Designing a minibinder against a Salinimonas histidine kinase

The surface the binder covers is mostly helical, a patch of hydrophobic side chains with charged and polar residues around it. It belongs to a histidine kinase from Salinimonas, and the sequence used here may be a single domain of that protein. Nothing has been tested at the bench, so all structures and all effects on binding are model predictions.

The target sequence: MHTLSLFKTEPSDTLAWPQTNEHLSPDSPAKLVVADFKEHAPYRLSAATPALSILPLLKQSHVHAALVTDSNERFCGLITRDNVSEARLLQIVASGTPREDIIAADCMQPRNTLHSVAFEELQRAKVKDVLETLRASGQQHCLVTDQKSHEIRGLISALDIAELLHLEVNIARPATFAELSRILAA

The starting binder, 65 residues long: DFDFDFDDEEDDELFAAMLQIALKKGKRKARRLAREAARLIERARRSDDFTFSDLYEEFFRRLRR

The binder begins with helices 1 and 3 against the target. From helix 1, L14, M18 and I21 gather around target L90, while A17 rests on target A87 and Q91. From helix 3, F52 meets target E86, and F60 covers target L90, V93 and A94. Each step mutates the binder and is compared with the baseline, meaning the best design so far.

Step 1 combines E9D and Y56I. E9, in helix 1, touches target A172. Y56, in helix 3, lies against target L89, L90, V93 and R99 and hydrogen bonds to E86 and to the backbone of E86 and L90. The pair is computed to be favorable and becomes the baseline. D9 has no steady contact, I56 touches only target V93 and R99, and the binder shifts. Binder E10 now forms a salt bridge with target K59, and binder R45 with target E86. In exchange, binder Q20 loses its hydrogen bond to target Q91, and binder D11 comes near the like charge of E86. A smaller residue at 56 may let the helices settle differently, though neither mutation is tested alone.

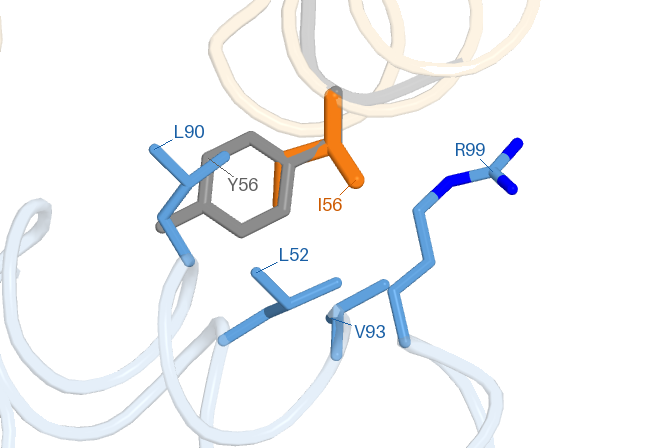
Y56I near target L52, L90, V93 and R99, with the old binder laid onto the new pose, the old side chain gray, the new one orange and target residues blue. Each close-up shows one of several predicted models, with close polar atoms joined by dashes; the text counts only contacts that most of the models share.

Step 2 shortens two glutamates in helix 1 with E10D and E13D. E10 pairs with target K59, and E13 just grazes target A87. The change is expected to hurt badly, and the model can no longer place the binder with confidence. Aspartate may fall short of K59, but that alone hardly explains so large a loss.

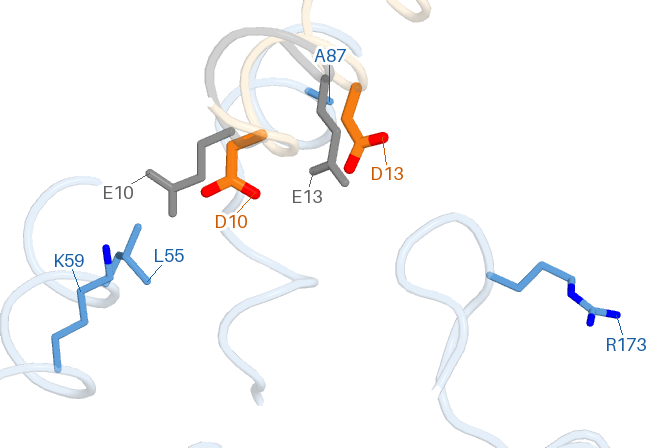
E10D and E13D with target L55, K59, A87 and R173.

Step 3 is L55F, at a helix 3 position with no lasting target contact. It is computed to be strongly unfavorable and gives no reliable pose. Interface contacts do not account for this; the larger ring may disturb packing among the binder's own helices.

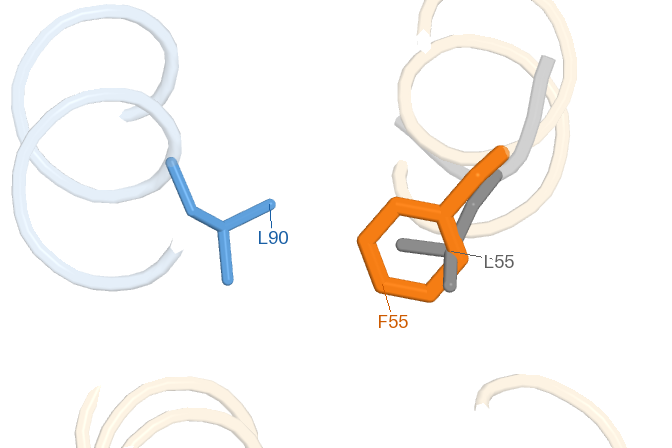
L55F near target L90, with the variant laid onto the earlier pose.

Step 4 pairs F2V with E10T. F2 sits in the N-terminal loop without a steady partner, while E10 bridges to target K59. Together they are expected to hurt greatly, leaving the binder's position uncertain. Threonine cannot make a salt bridge, which is a plausible cost, but the loop mutation may also contribute.

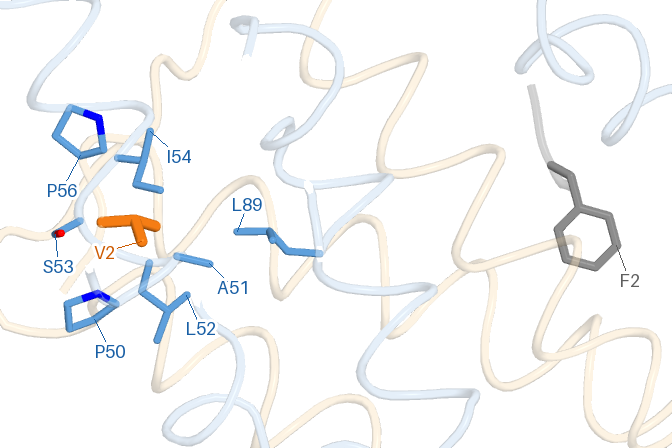
F2V near target P50, A51, L52, S53, I54, P56 and L89, with the variant laid onto the earlier pose.

Step 5 makes F52R in helix 3, where the phenyl ring lies against target L52, E86 and L89. The computed effect is very unfavorable, and no dependable complex emerges. Although arginine could in principle pair with E86, the two leucines probably need a nonpolar partner.

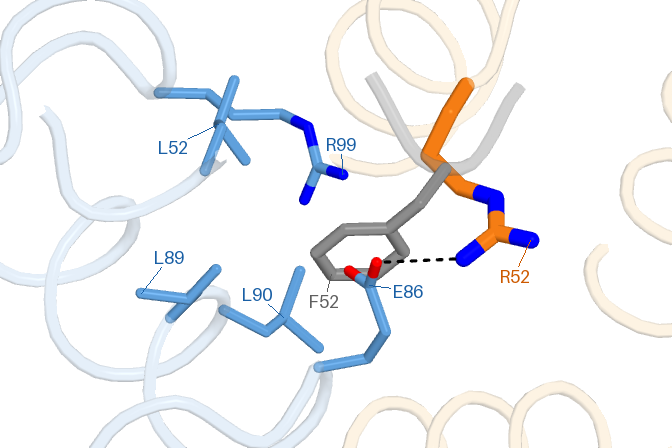
F52R with target L52, E86, L89, L90 and R99.

In step 6, E10D comes with R31E. E10 is the partner of target K59, and R31, in helix 2, has no regular contact with the target. A large loss is expected, again without a trustworthy pose. The shorter acid may weaken the bridge, and the charge reversal makes the binder more acidic, but their effects cannot be separated.

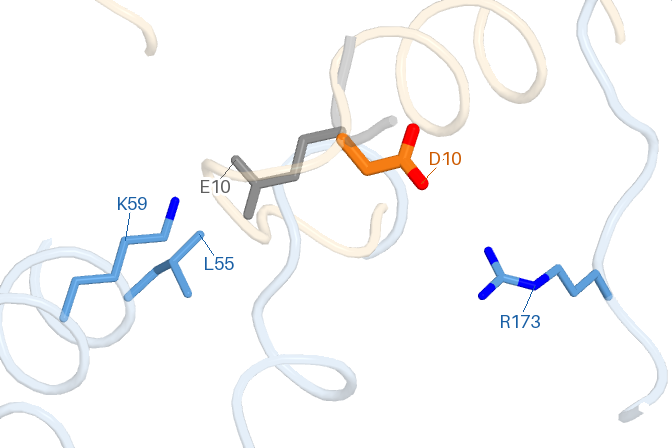
E10D near target L55, K59 and R173, with the variant laid onto the earlier pose.

Step 7 is E57D in helix 3. The glutamate lies against target R99 and forms a salt bridge with it. This mutation is expected to help, and it joins E9D and Y56I in the baseline. D57 keeps both interactions. Binder S53 trades its hydrogen bonds to R99 for simple packing, and binder A17 regains contact with target Q91. The shorter acid perhaps holds R99 in a position that suits the rest of the interface.

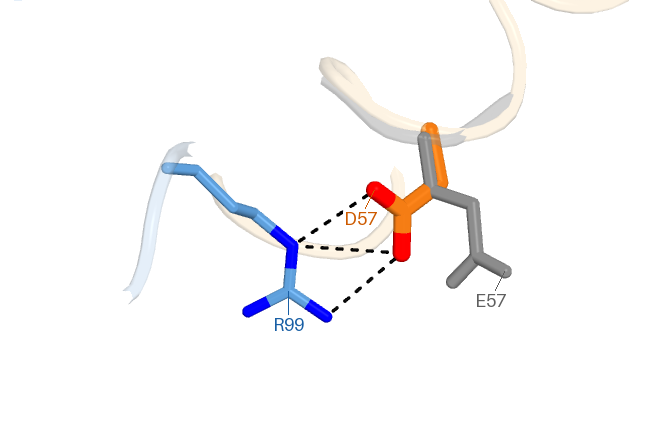
E57D with target R99.

Step 8 turns to S53D, one helical turn away, where the serine rests against target R99. It is computed to be unfavorable. D53 does gain a salt bridge to R99, but binder D57 stops packing against that arginine and binder I56 loses target V93. A second acid may pull R99 or helix 3 out of place, so the added bridge seems to cost more than it gives.

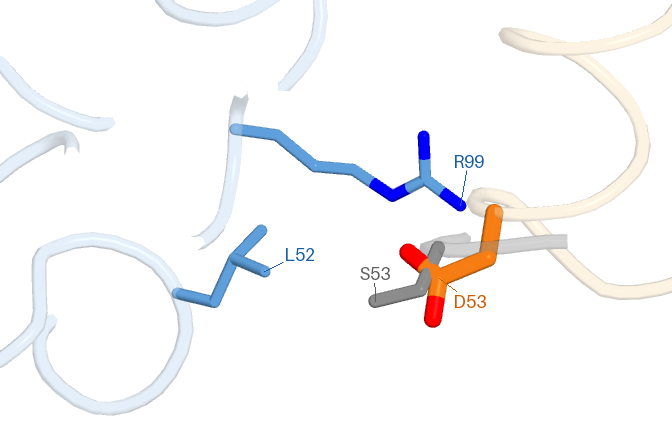
S53D with target L52 and R99.

Step 9 applies E10D and S53D, changing the residue that pairs with target K59 and the one that touches target R99. The combination is expected to hurt. D10 has no steady contact, while D53 bridges to R99 with the same packing losses as before. Binder F52 also loses target L52. S53D may be enough to explain the outcome, and the surviving pose shows that E10D does not always undo the modelled complex.

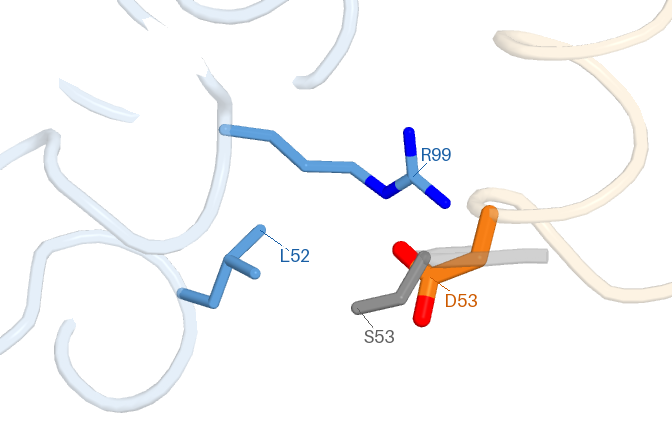
S53D with target L52 and R99.

Step 10 reverses a charge in helix 2 with E42R, where the glutamate has no steady contact with the target. The computed effect is about neutral, and the baseline stays. R42 finds no partner either, which probably explains why its charge matters so little.

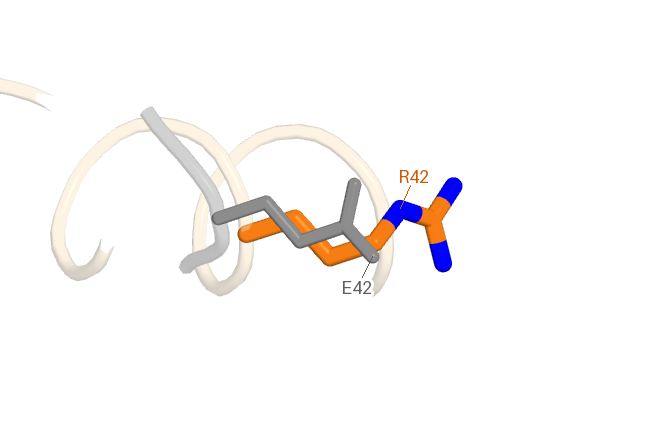
E42R, with no target residue close enough to draw.

Step 11 joins I41V to S53D. I41, in helix 2, makes no sustained target contact, and S53 touches target R99. The pair is computed to be unfavorable. V41 also stays off the target. D53 again bridges to R99, while binder I56 loses target V93 and binder D57 loses its packing on R99. This repeats the pattern of S53D alone, so there is little reason to blame the valine.

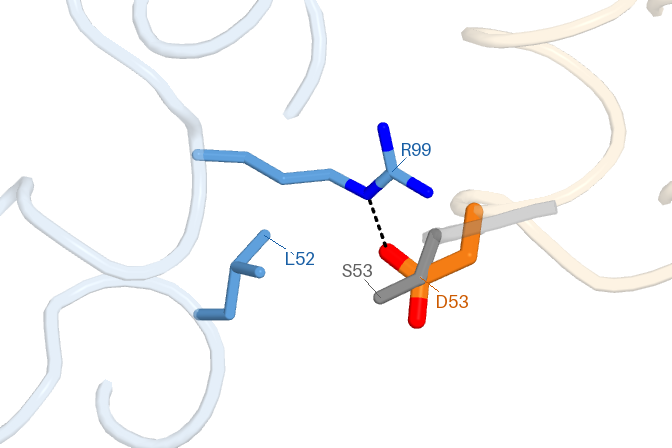
S53D with target L52 and R99.

Step 12 brings together I21W and F52R. I21, in helix 1, covers target L90 and A94, and F52 lies on target L52, E86 and L89. These mutations are expected to hurt severely, and the model finds no convincing placement. F52R does as much alone, so this says little about whether tryptophan fits at 21.

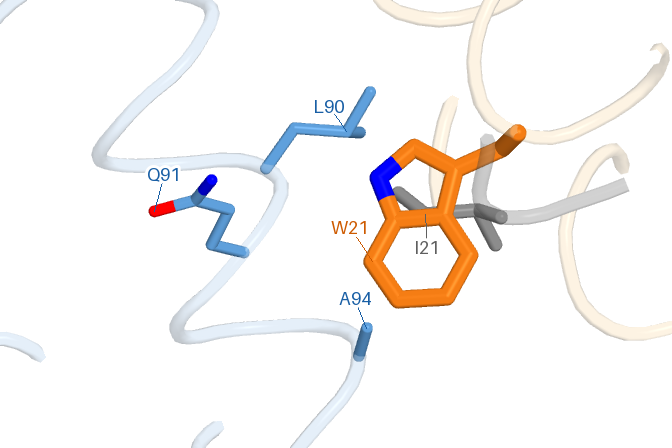
I21W with target L90, Q91 and A94.

Step 13 combines E13D, at the residue that brushes target A87, with S53D beside target R99. The result is computed to be unfavorable. The binder shifts, with D13 bridging to target R173 and D53 to R99. Packing is lost between binder F52 and target L52, binder I56 and target V93, and binder D57 and target R99. Once more, added charge pairs apparently fail to make up for looser contact along helix 3.

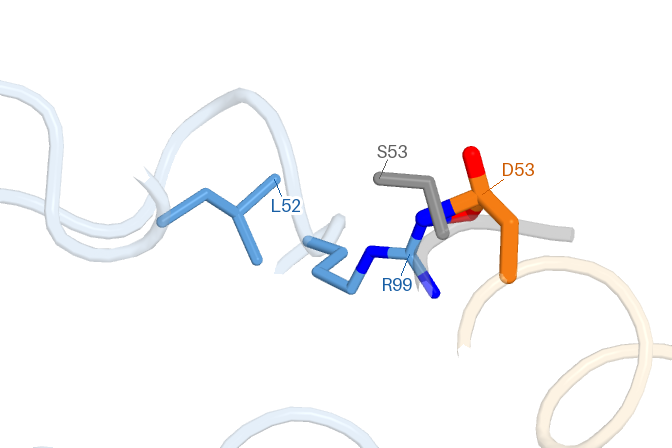
S53D with target L52 and R99.

Step 14 makes R45H and F59V. R45, in helix 2, forms a salt bridge with target E86, and F59, in helix 3, touches target L90. The expected harm is large, and the pose becomes unreliable. Histidine is shorter than arginine and mostly uncharged, while valine offers less hydrophobic surface than phenylalanine. Either change could be responsible.

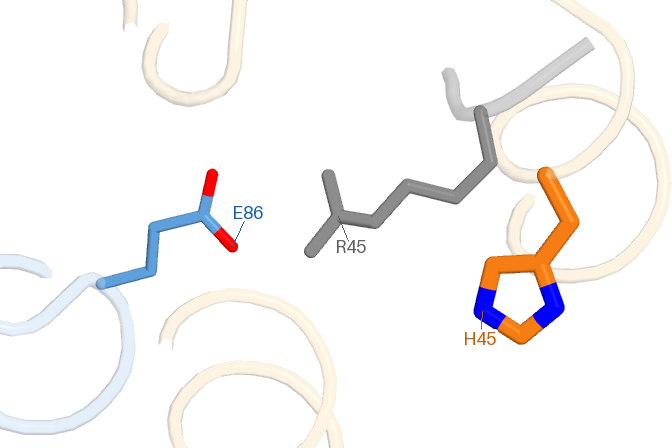
R45H near target E86, with the variant laid onto the earlier pose.

Step 15 alters neighbors with F52Y and S53I. F52 contacts target L52, E86 and L89, and S53 contacts target R99. The pair is computed to be highly unfavorable, with no well-defined binding position. The tyrosine hydroxyl may sit poorly by the leucines, or the branched isoleucine may crowd R99; the step does not distinguish the two.

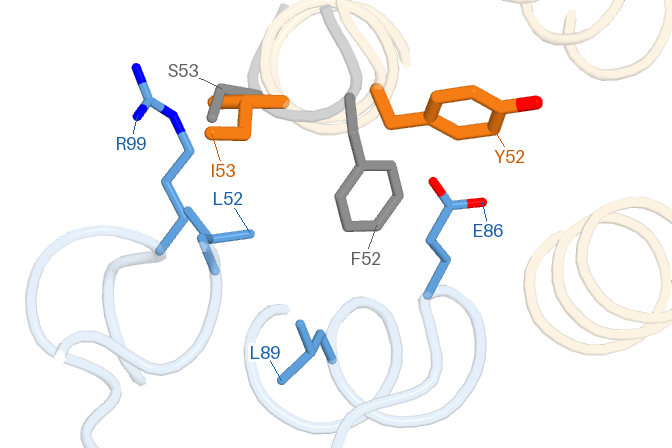
F52Y and S53I near target L52, E86, L89 and R99, with the variant laid onto the earlier pose.

Step 16 is R45Y alone, replacing the helix 2 arginine that pairs with target E86. It is expected to hurt a great deal, and the model cannot settle on a pose. Together with step 14, this suggests a need for a long, positive side chain here, perhaps because E86 also lies near the binder's acidic D11.

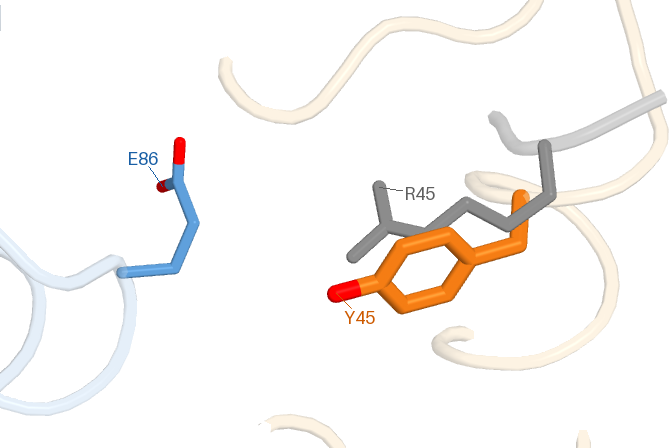
R45Y with target E86.

Step 17 makes E13V and L14F in helix 1. E13 only skims target A87, whereas L14 sits against target E86 and L90. The computed outcome is sharply unfavorable and yields no credible pose. A rigid ring may not fit the leucine's space, although the loss of charge at 13 cannot be ruled out as a cause.

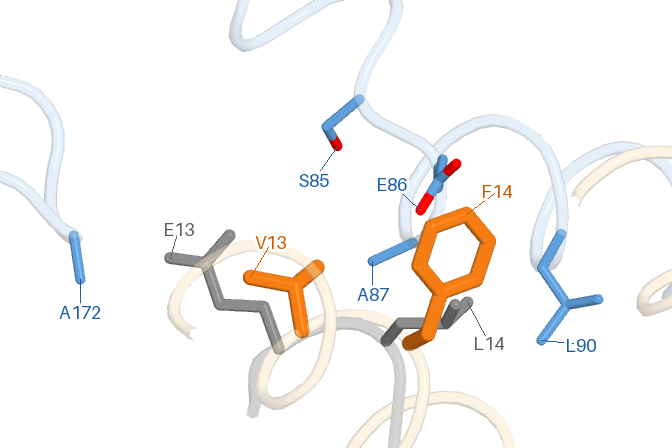
E13V and L14F near target S85, E86, A87, L90 and A172, with the variant laid onto the earlier pose.

Step 18 is M18A, at a helix 1 methionine that lies against target L90. Trimming it is expected to hurt heavily, and confidence in the pose is lost. Alanine probably leaves a gap in the hydrophobic cluster around L90.

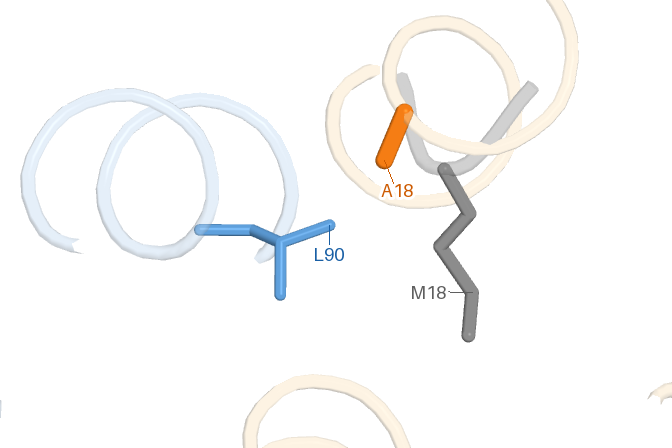
M18A near target L90, with the variant laid onto the earlier pose.

The best design overall is the baseline from step 7, carrying E9D, Y56I and E57D. It is predicted to bind better than the starting design, and its interface is modelled with confidence.

The final sequence: DFDFDFDDDEDDELFAAMLQIALKKGKRKARRLAREAARLIERARRSDDFTFSDLIDEFFRRLRR

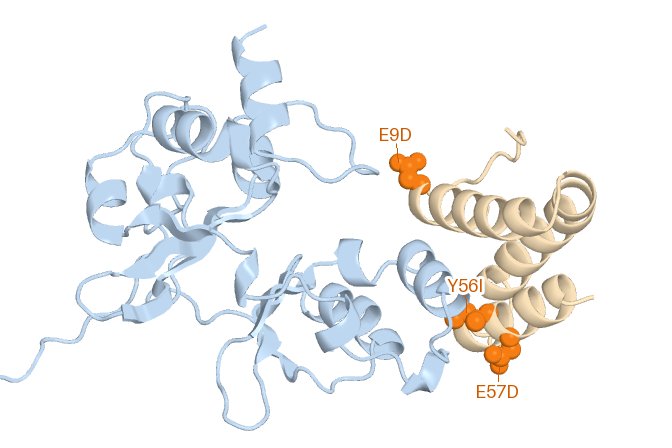
The final complex, with the target pale blue, the binder pale orange and side chains that differ from the start shown as orange spheres.

For this target, the predictions favor a hydrophobic cover over L90 and its neighbors V93 and A94, supplied by binder L14, M18, I21, I56, F59 and F60. They also favor phenylalanine at binder position 52, against target L52 and L89. Single mutations support keeping M18 and F52, while the case for the others rests on contacts or paired changes.

Around that center, the predictions favor well-placed opposite charges: arginine at binder 45 for target E86, aspartate at 57 for target R99 and, less certainly, glutamate at 10 for target K59. Serine suits position 53, where a second acid for R99 consistently comes with poorer packing. The changes to avoid are that extra acid, arginine at 52, alanine at 18, loss of the positive charge at 45, and phenylalanine at 55, even though the leucine there has no steady contact with the target.